# Antibody variants against a cytoplasmic protein from Ferrimonas

The target, a Ferrimonas cytoplasmic protein: MSDNISQSAPIESIAAYLKQVHGYDQARAWQEAETVVAEFKKMQRLGYIQGWYFDEQGHLDLIPSDDVLHRLGNK

The starting antibody Fv, numbered sequentially along each chain: VH: EVQLVQSGAEVKKPGSSVKVSCKASGGSSKDEAISWVRQAPGQGLEWMGGILFDLEIANYAQKFQGRVTITADESTSTAYMELSSLRSEDTAVYYCARSDIADPHYFDSWGQGTLVTVSS VL: NFMLTQPHSVSESPGKTVTISCTRSSGSIGSRFVYWYQQRPGSAPTTVIYRDDQRPSGVPDRFSGSIDSSSNSASLTISGLKTEDEADYYCQSYAGYWTASVFGGGTKLTVL

Folding the sequences together gives this model.
């Protein structure tokens, strides 16, 4: 069986996370979530990451691209 | 060869803030992360947070959430760590450390350290 | 999250071999890389092992790293021990790509 994580966490989940972790009010949390998503999309466009997700502990994490993983393995 | 040079030692009063700088030279800031790691006298290493330098995306240890802000200035190749609401237990040497973004947990270069002393 | 547990101190005579353990409290030690740093008094840490068992340029081959899945631990082994190896040693690992870095508590190595 394979679980395919093909979609990144939605902006609503990121805003909720920022509210909980940083104590932002709702408006600030949405503004910051838009910034975070824009930066992640830039990283994805530049080929650094494949996406982003929340792990089983509820922490926001990045999924490195195949190219990044190849660089890590090449010495 | 990447070299990290930090700002000088600081003496601070409880309740104040400190901002430590870390200037990187000899490397590209676009593919780098800078982490901040502290060490209280006679104690071990403690990761505080890190930043993806070019993108200015920061992550923080839960212990320091709300008190630490890590920023970067791409134009000067300098990262900053600001710690607020200082307590005596924040007395430590503060290190910056560099990673390639492909291996962000490998600290392949370290700054010389900045002693921050918090006393009344 | 998880902790990395190291012995507080170890000691051994010059020319002998010492092993410093690093035990992970939760999650598999083998699913993430382990790094080892040496720190002499008054100095910043320097790398002796990266990605479990790799040596940076300039680190002698008497330093080696290993992973033991059965005890959920990593080990730093220093053979042919020299007095200049007297230092504090820290292991380090992580849970995910853009998560916190976790250090072990550190081990003081004394060379008698």
């Amino acid at each position: 069986m394979s679980d395919n994580i093909s979609q990144s966490a939605p902006i609503e989940s990121i805003a909720a996370y920022l509210k909980q972790v940083h104590g932002y009010d709702q408006a600030r949390a949405w503004q910051e979530a838009e910034t975070v998503v824009a930066e992640f999309k830039k990283m994805q466009r530049l080929g650094y990451i494949q996406g982003w997700y929340f792990d089983e502990q509820g922490h926001l994490d990045l999924i490195p691209s195949d190219d990044v993983l190849h660089r890590l393995g090449n010495k | 060869e990447v070299q990290l040079v930090q700002s000088g030692a600081e003496v601070k009063k409880p309740g104040s803030s400190v901002k430590v700088s870390c200037k990187a030279s000899g490397g590209s800031s676009k593919d780098e992360a800078i982490s901040w790691v502290r060490q209280a006298p006679g104690q071990g290493l403690e990761w505080m947070g890190g930043i993806l330098f070019d993108l200015e995306i920061a992550n923080y240890a839960q212990k320091f959430q709300g008190r630490v802000t890590i920023t970067a200035d791409e134009s000067t190749s300098t990262a900053y760590m600001e710690l607020s609401s200082l307590r005596s237990e924040d007395t430590a040497v503060y290190y910056c450390a560099r990673s390639d973004i492909a291996d962000p947990h490998y600290f392949d270069s370290w700054g010389q350290g900045t002693l921050v002393t918090v006393s009344s | 999250n998880f902790m990395l547990t190291q012995p507080h101190s170890v000691s051994e005579s010059p020319g002998k071999t010492v092993t410093i353990s690093c035990t992970r409290s939760s999650g598999s030690i083998g699913s993430r890389f382990v790094y080892w740093y040496q720190q002499r008094p008054g100095s910043a840490p320097t790398t002796v092992i990266y990605r479990d068992d790799q040596r940076p340029s300039g680190v002698p081959d008497r330093f080696s790293g290993s992973i033991d899945s059965s005890s959920n631990s990593a080990s730093l082994t220093i053979s042919g021990l020299k007095t200049e190896d007297e230092a504090d040693y820290y292991c380090q690992s992580y849970a995910g790509y853009w998560t916190a870095s976790v250090f072990g508590g550190g081990t003081k190595l004394t060379v008698l």

Every structure and every effect on binding here is a computer prediction, not a measurement.

## Step 1: light-chain T99Q

Light-chain T99, in CDR-L3, only grazes target D61, so what does glutamine do there? It makes a better predicted binder, which becomes the parent sequence for the next change. Q99 lies against D61 and hydrogen-bonds to target D55, suggesting that extra reach helps.

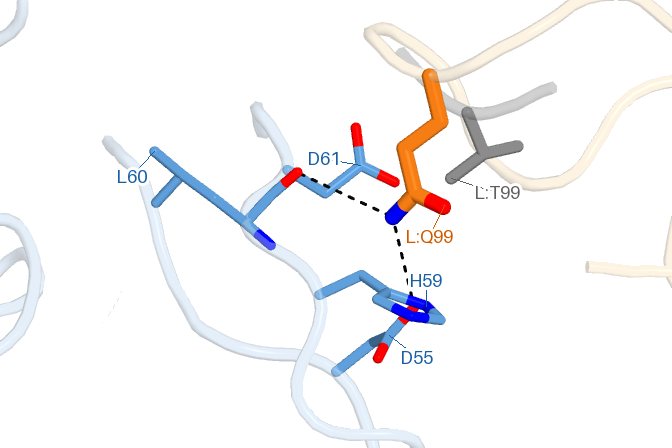
Light-chain T99Q near target D55 and D61, with the old side chain gray, the new one orange and target residues blue. Here and below, any dashes link polar atoms that lie close in one sampled model; the discussion ignores those that don't recur across predictions.

## Step 2: heavy-chain A102Y, light-chain G96Y

Heavy-chain A102 in CDR-H3 touches target V68 and L72, while light-chain G96 brushes D61. What if both become tyrosine? The predicted loss is large. Y102 meets target Y48, V68 and R71, and Y96 bonds to D55, but light-chain Q99 loses its hold on D55 and D61. The rings may crowd out existing contacts.

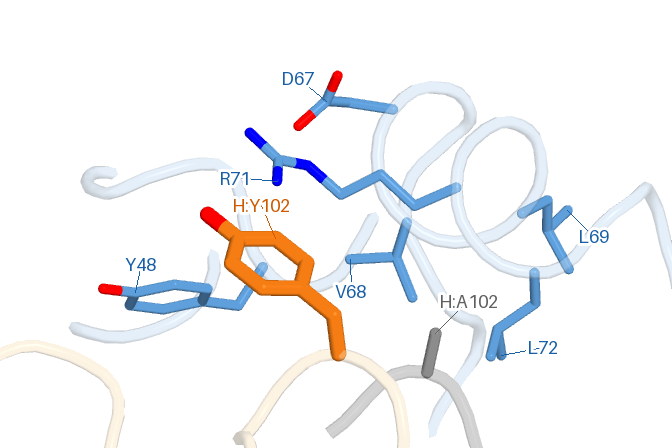
Heavy-chain A102Y among target Y48, V68, R71 and L72.

## Step 3: heavy-chain K30R and A102P, light-chain Y97L

Heavy-chain K30 skims target Y48, and A102 touches V68 and L72. Light-chain Y97 rests on target L62 and P64, its backbone bonded to D61. How do arginine, proline and leucine fare, respectively? The modelled interface deteriorates sharply, with no reliable placement of the antibody and thus no contacts to explain why.

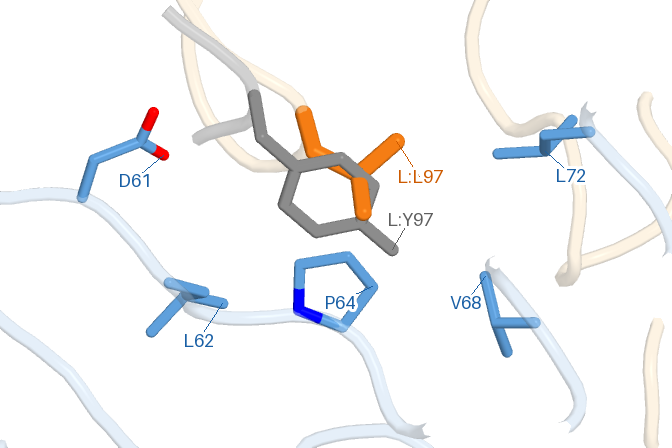
Light-chain Y97L near target D61, L62 and P64.

## Step 4: heavy-chain P104I, light-chain S101P

Neither heavy-chain P104 in CDR-H3 nor light-chain S101 in CDR-L3 steadily touches the target. Does making them isoleucine and proline matter? The pair is predicted to improve binding and joins the parent sequence. Neither new residue makes steady contact, but light-chain W98 now leans on target D61, and Q99 on H59, perhaps through altered loop shape.

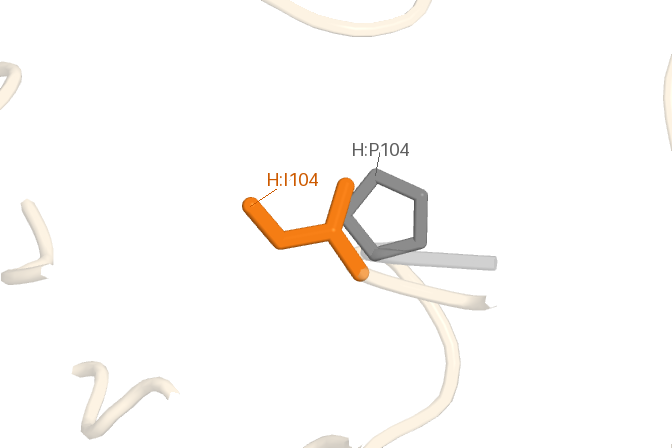
Heavy-chain P104I, with no target residue near enough to draw.

## Step 5: light-chain Q99M

Light-chain Q99 now hydrogen-bonds to target D55 and D61 and touches H59. What happens with methionine, similarly long but nonpolar? Predicted binding is about level, and the parent sequence keeps glutamine. M99 retains the H59 contact without either bond, so length may count for more than polarity.

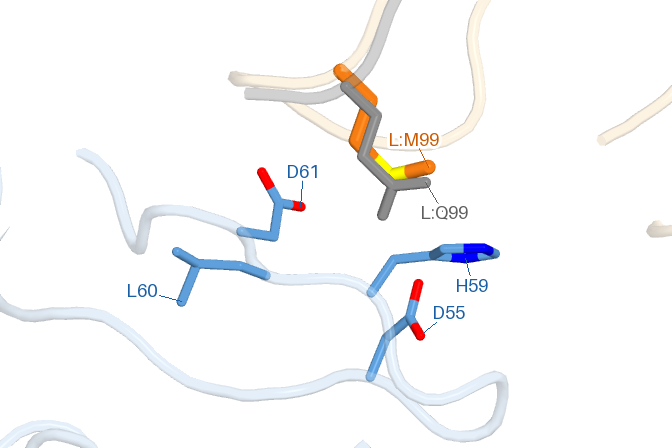
Light-chain Q99M beside target D55, H59 and D61.

## Step 6: light-chain Y97F

Light-chain Y97 sits against target L62 and P64. Does removing its hydroxyl make a difference? Hardly any is predicted, and tyrosine stays. F97 preserves both contacts and the backbone bond to target D61, so the hydroxyl seems dispensable.

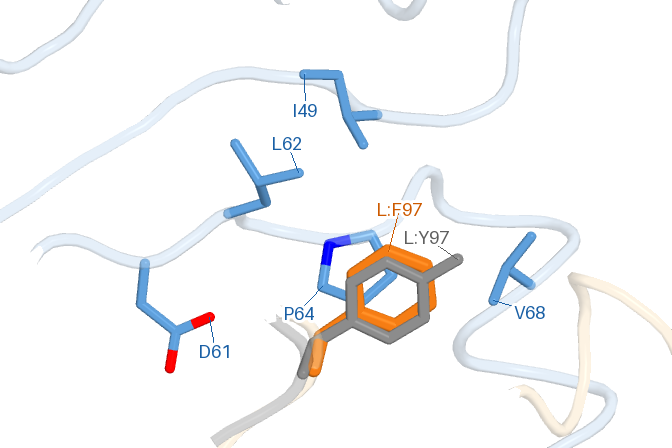
Light-chain Y97F beside target D61, L62 and P64.

## Step 7: light-chain G96A and Y97W

What if light-chain G96, just brushing target D61, grows to alanine while Y97, on L62 and P64, grows to tryptophan? The result is a much poorer predicted binder. W97 touches target I49 and L62, but the backbone bonds from light-chain positions 97 and 98 to D61 vanish, as does the bond from Q99 to D55. The combined bulk probably displaces the loop.

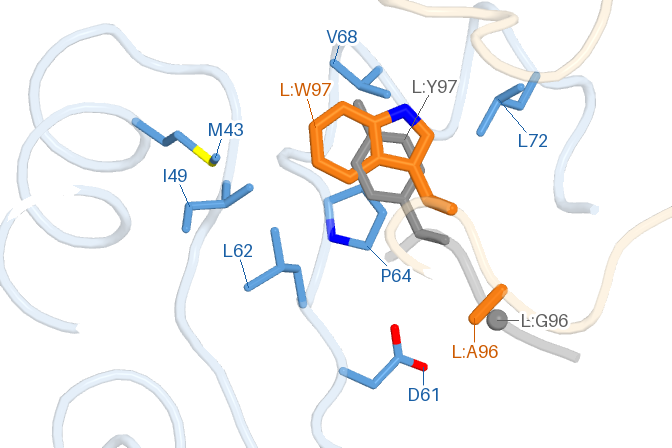
Light-chain Y97W and G96A near target I49, D61, L62 and P64.

## Step 8: light-chain Y97W and Q99S

Suppose light-chain Y97 again becomes tryptophan, while Q99, bonded to target D55 and D61, becomes serine. What then? The changes are predicted to impair binding. W97 keeps the tyrosine's contacts and adds target I49, but S99 scarcely reaches D61. The shortening is a plausible cause, though neither change is tested alone.

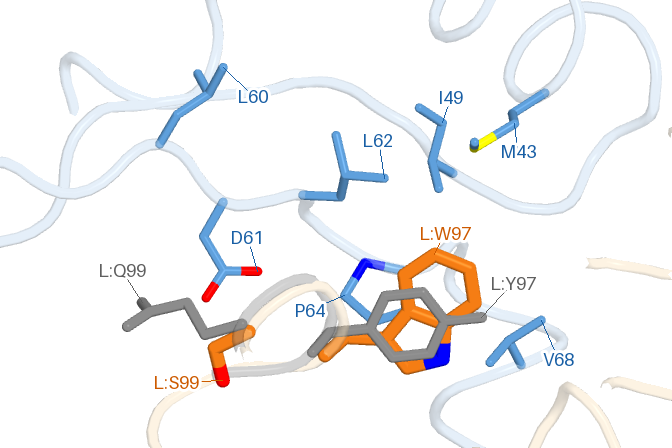
Light-chain Y97W and Q99S near target I49, D61 and L62.

## Step 9: heavy-chain A33V and I101A, light-chain G30S

Heavy-chain I101 in CDR-H3 touches target Y48, whereas heavy-chain A33 and light-chain G30 have no steady partner. What comes of trimming the first to alanine and enlarging the others to valine and serine? The modelled interface improves, and all three enter the parent sequence.

Light-chain S30 gains a backbone hydrogen bond to target K75. Heavy-chain A101 only grazes target V68, V33 makes no steady contact, and light-chain Y97 leaves target L62. The new bond may help, but the credit cannot be divided.

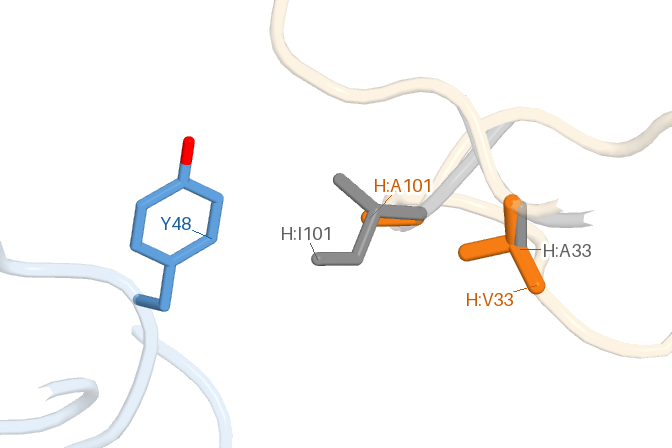
Heavy-chain I101A and A33V with target Y48.

## Step 10: heavy-chain L52D, light-chain F33L and Q99T

Heavy-chain L52 touches target Y48, light-chain F33 covers L72 and K75, and light-chain Q99 bonds to D55 and D61. How do aspartate, leucine and threonine compare? They bring a large predicted loss, and no dependable binding arrangement emerges. Burying a charge at position 52 could be costly, but there are no contacts to confirm it.

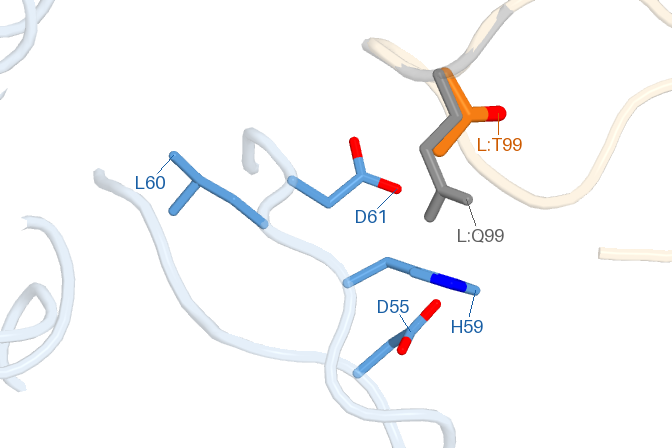
Light-chain Q99T, overlaid on the parent's pose, near target D55 and D61.

## Step 11: light-chain F33W and R51Q

Light-chain F33 lies on target L72 and K75, while light-chain R51 bonds to the backbone of target R71 despite their like charges. What do tryptophan and glutamine offer? Predicted binding is essentially unchanged, and neither is kept. W33 adds a bond to the L72 backbone, while Q51 sheds both the bond and the repulsion, so the effects may cancel.

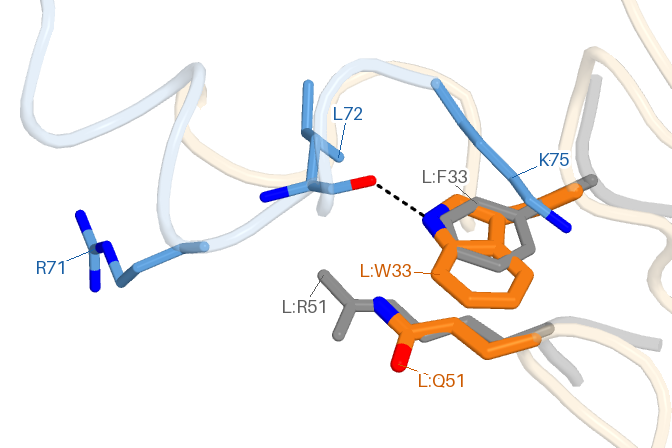
Light-chain F33W and R51Q beside target R71, L72 and K75.

## Step 12: light-chain D52Q and W98L

Light-chain D52 in CDR-L2 forms a salt bridge with target K75, and light-chain W98 nestles against F40, M43, D61 and L62. What follows if they become glutamine and leucine? Predicted binding is severely impaired. The antibody shifts, the bridge disappears, and L98 misses F40 and M43. Both the charge and the broad ring may matter.

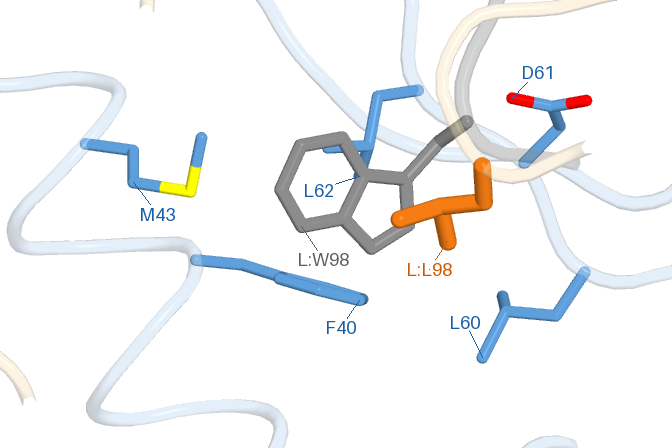
Light-chain W98L among target F40, M43, D61 and L62.

## Step 13: light-chain R32S and Q99T

Light-chain R32 in CDR-L1 lies along target K75, and Q99 reaches D55, H59 and D61. How do serine and threonine serve instead? This variant is a far poorer predicted binder. S32 hardly meets K75, and T99 touches D61 without hydrogen bonds. Both side chains may be too short.

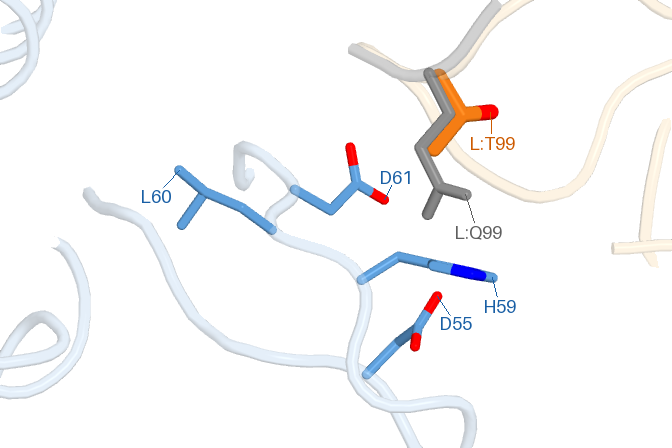
Light-chain Q99T beside target D55, H59 and D61.

## Step 14: heavy-chain I57K, light-chain R32I and Q99S

Heavy-chain I57 in CDR-H2 rests on target E39 and M43. What if it becomes lysine, while light-chain R32, on K75, becomes isoleucine and Q99, on H59 and D61, becomes serine? A steep predicted loss follows. Lysine might in principle pair with E39, but the complex is too uncertain to reveal contacts or a cause.

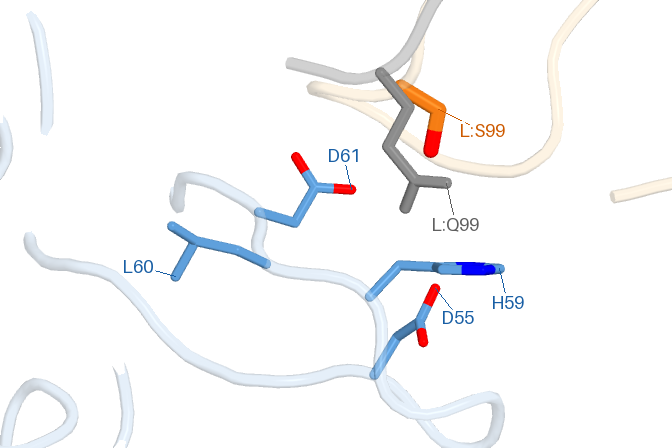
Light-chain Q99S, overlaid on the parent's pose, near target D55 and D61.

## Step 15: heavy-chain D31S, L52I and L55Q

Heavy-chain D31 hydrogen-bonds to target Y48, which heavy-chain L52 and L55 also touch, with L55 extending to M43 and L46. Where do serine, isoleucine and glutamine lead? The modelled interface deteriorates greatly. S31 touches Y48 without bonding, I52 moves to M43, and Q55 bonds to target K42 while leaving M43 and Y48. A looser enclosure of Y48 may be responsible.

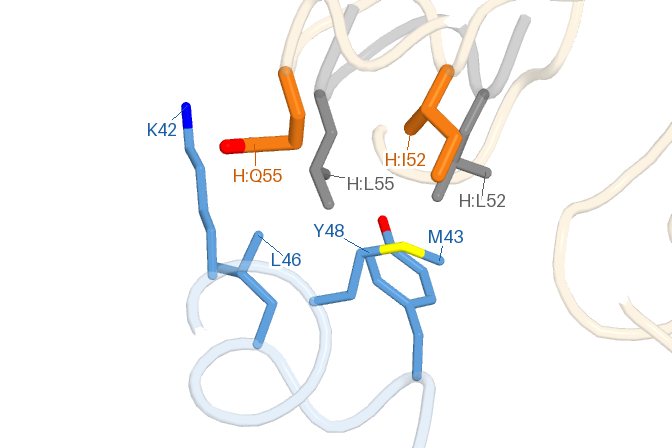
Heavy-chain L55Q and L52I near target K42, M43, L46 and Y48.

## Step 16: heavy-chain I57S, light-chain R32Q

What about serine for heavy-chain I57, on target E39 and M43, with glutamine for light-chain R32, on K75? Together they are predicted to impair binding badly. The antibody repositions, S57 has no steady partner, and the Q32 backbone bonds to target K19. Heavy-chain L55 also leaves target L46 and Y48, suggesting weaker hydrophobic anchoring.

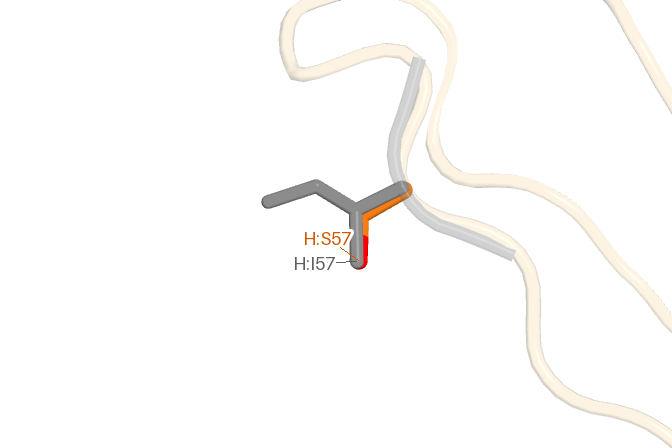
Heavy-chain I57S, with the parent overlaid on the new pose and no target residue near enough to draw.

## Step 17: light-chain F33W, Y94L and Q99T

Light-chain F33 and Y94 both touch target K75, and Q99 bonds to D55 and D61. How do tryptophan, leucine and threonine perform together? The predicted loss is substantial. W33 again bonds to the backbone of target L72, but L94 loses K75 and T99 loses both bonds. Since step 11 tolerates W33, the other changes are likelier causes.

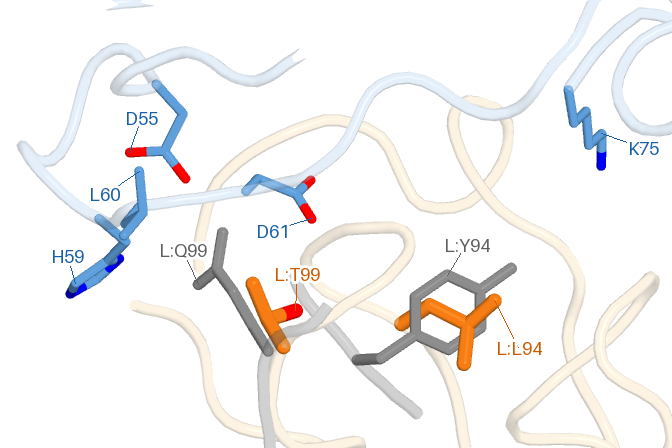
Light-chain Q99T and Y94L with target D55, D61 and K75.

## Step 18: heavy-chain L52I, light-chain Y97F

Heavy-chain L52 touches target Y48, and light-chain Y97 touches P64. What do their close relatives, isoleucine and phenylalanine, produce? They give a poorer predicted binder. F97 keeps its contacts, but I52 trades Y48 for target M43, which heavy-chain L55 loses. Y97F alone is neutral in step 6, so isoleucine's different branching is the likelier problem.

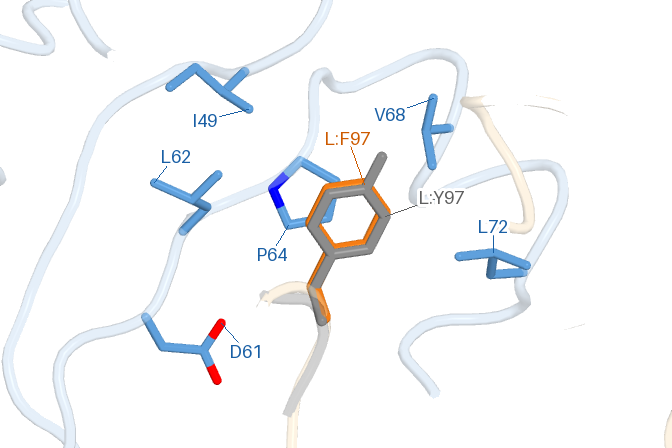
Light-chain Y97F near target D61, L62 and P64.

## The resulting design and what this target wants

The best variant comes from step 9 and is a far better predicted binder than the start. It carries heavy-chain A33V, I101A and P104I with light-chain G30S, T99Q and S101P.

Its sequence: VH: EVQLVQSGAEVKKPGSSVKVSCKASGGSSKDEVISWVRQAPGQGLEWMGGILFDLEIANYAQKFQGRVTITADESTSTAYMELSSLRSEDTAVYYCARSDAADIHYFDSWGQGTLVTVSS VL: NFMLTQPHSVSESPGKTVTISCTRSSGSISSRFVYWYQQRPGSAPTTVIYRDDQRPSGVPDRFSGSIDSSSNSASLTISGLKTEDEADYYCQSYAGYWQAPVFGGGTKLTVL

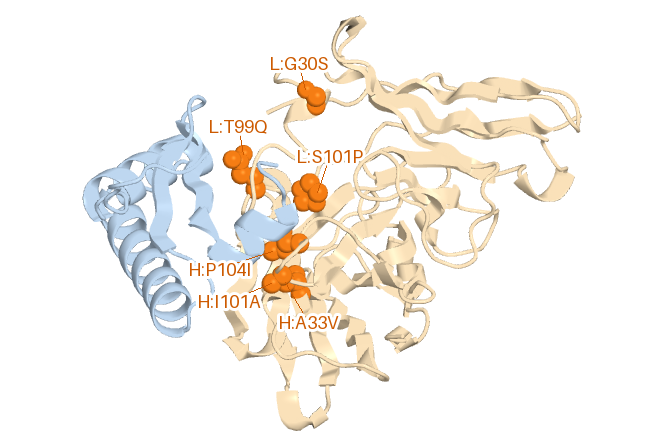
The whole complex, with the target pale blue, the antibody pale orange and side chains that differ from the start as orange spheres.

In the light chain, the predictions favor a CDR-L3 whose backbone bonds to target D61. That goes with glycine at 96, tyrosine or phenylalanine at 97, tryptophan at 98 against target F40 and M43, and a long glutamine or methionine at 99. Around target K75, they favor light-chain R32, acidic D52 and aromatic rings at 33 and 94.

In the heavy chain, they favor hydrophobic L52, L55 and I57 over target M43, L46 and Y48, with heavy-chain D31 bonded to Y48 and a small alanine at 102.

They disfavor short side chains at light-chain 99, added bulk at light-chain 96 or heavy-chain 102, and polar or charged replacements in the hydrophobic CDR-H2 patch. Most of these preferences are inferred from combined changes, so they are less certain for any single position.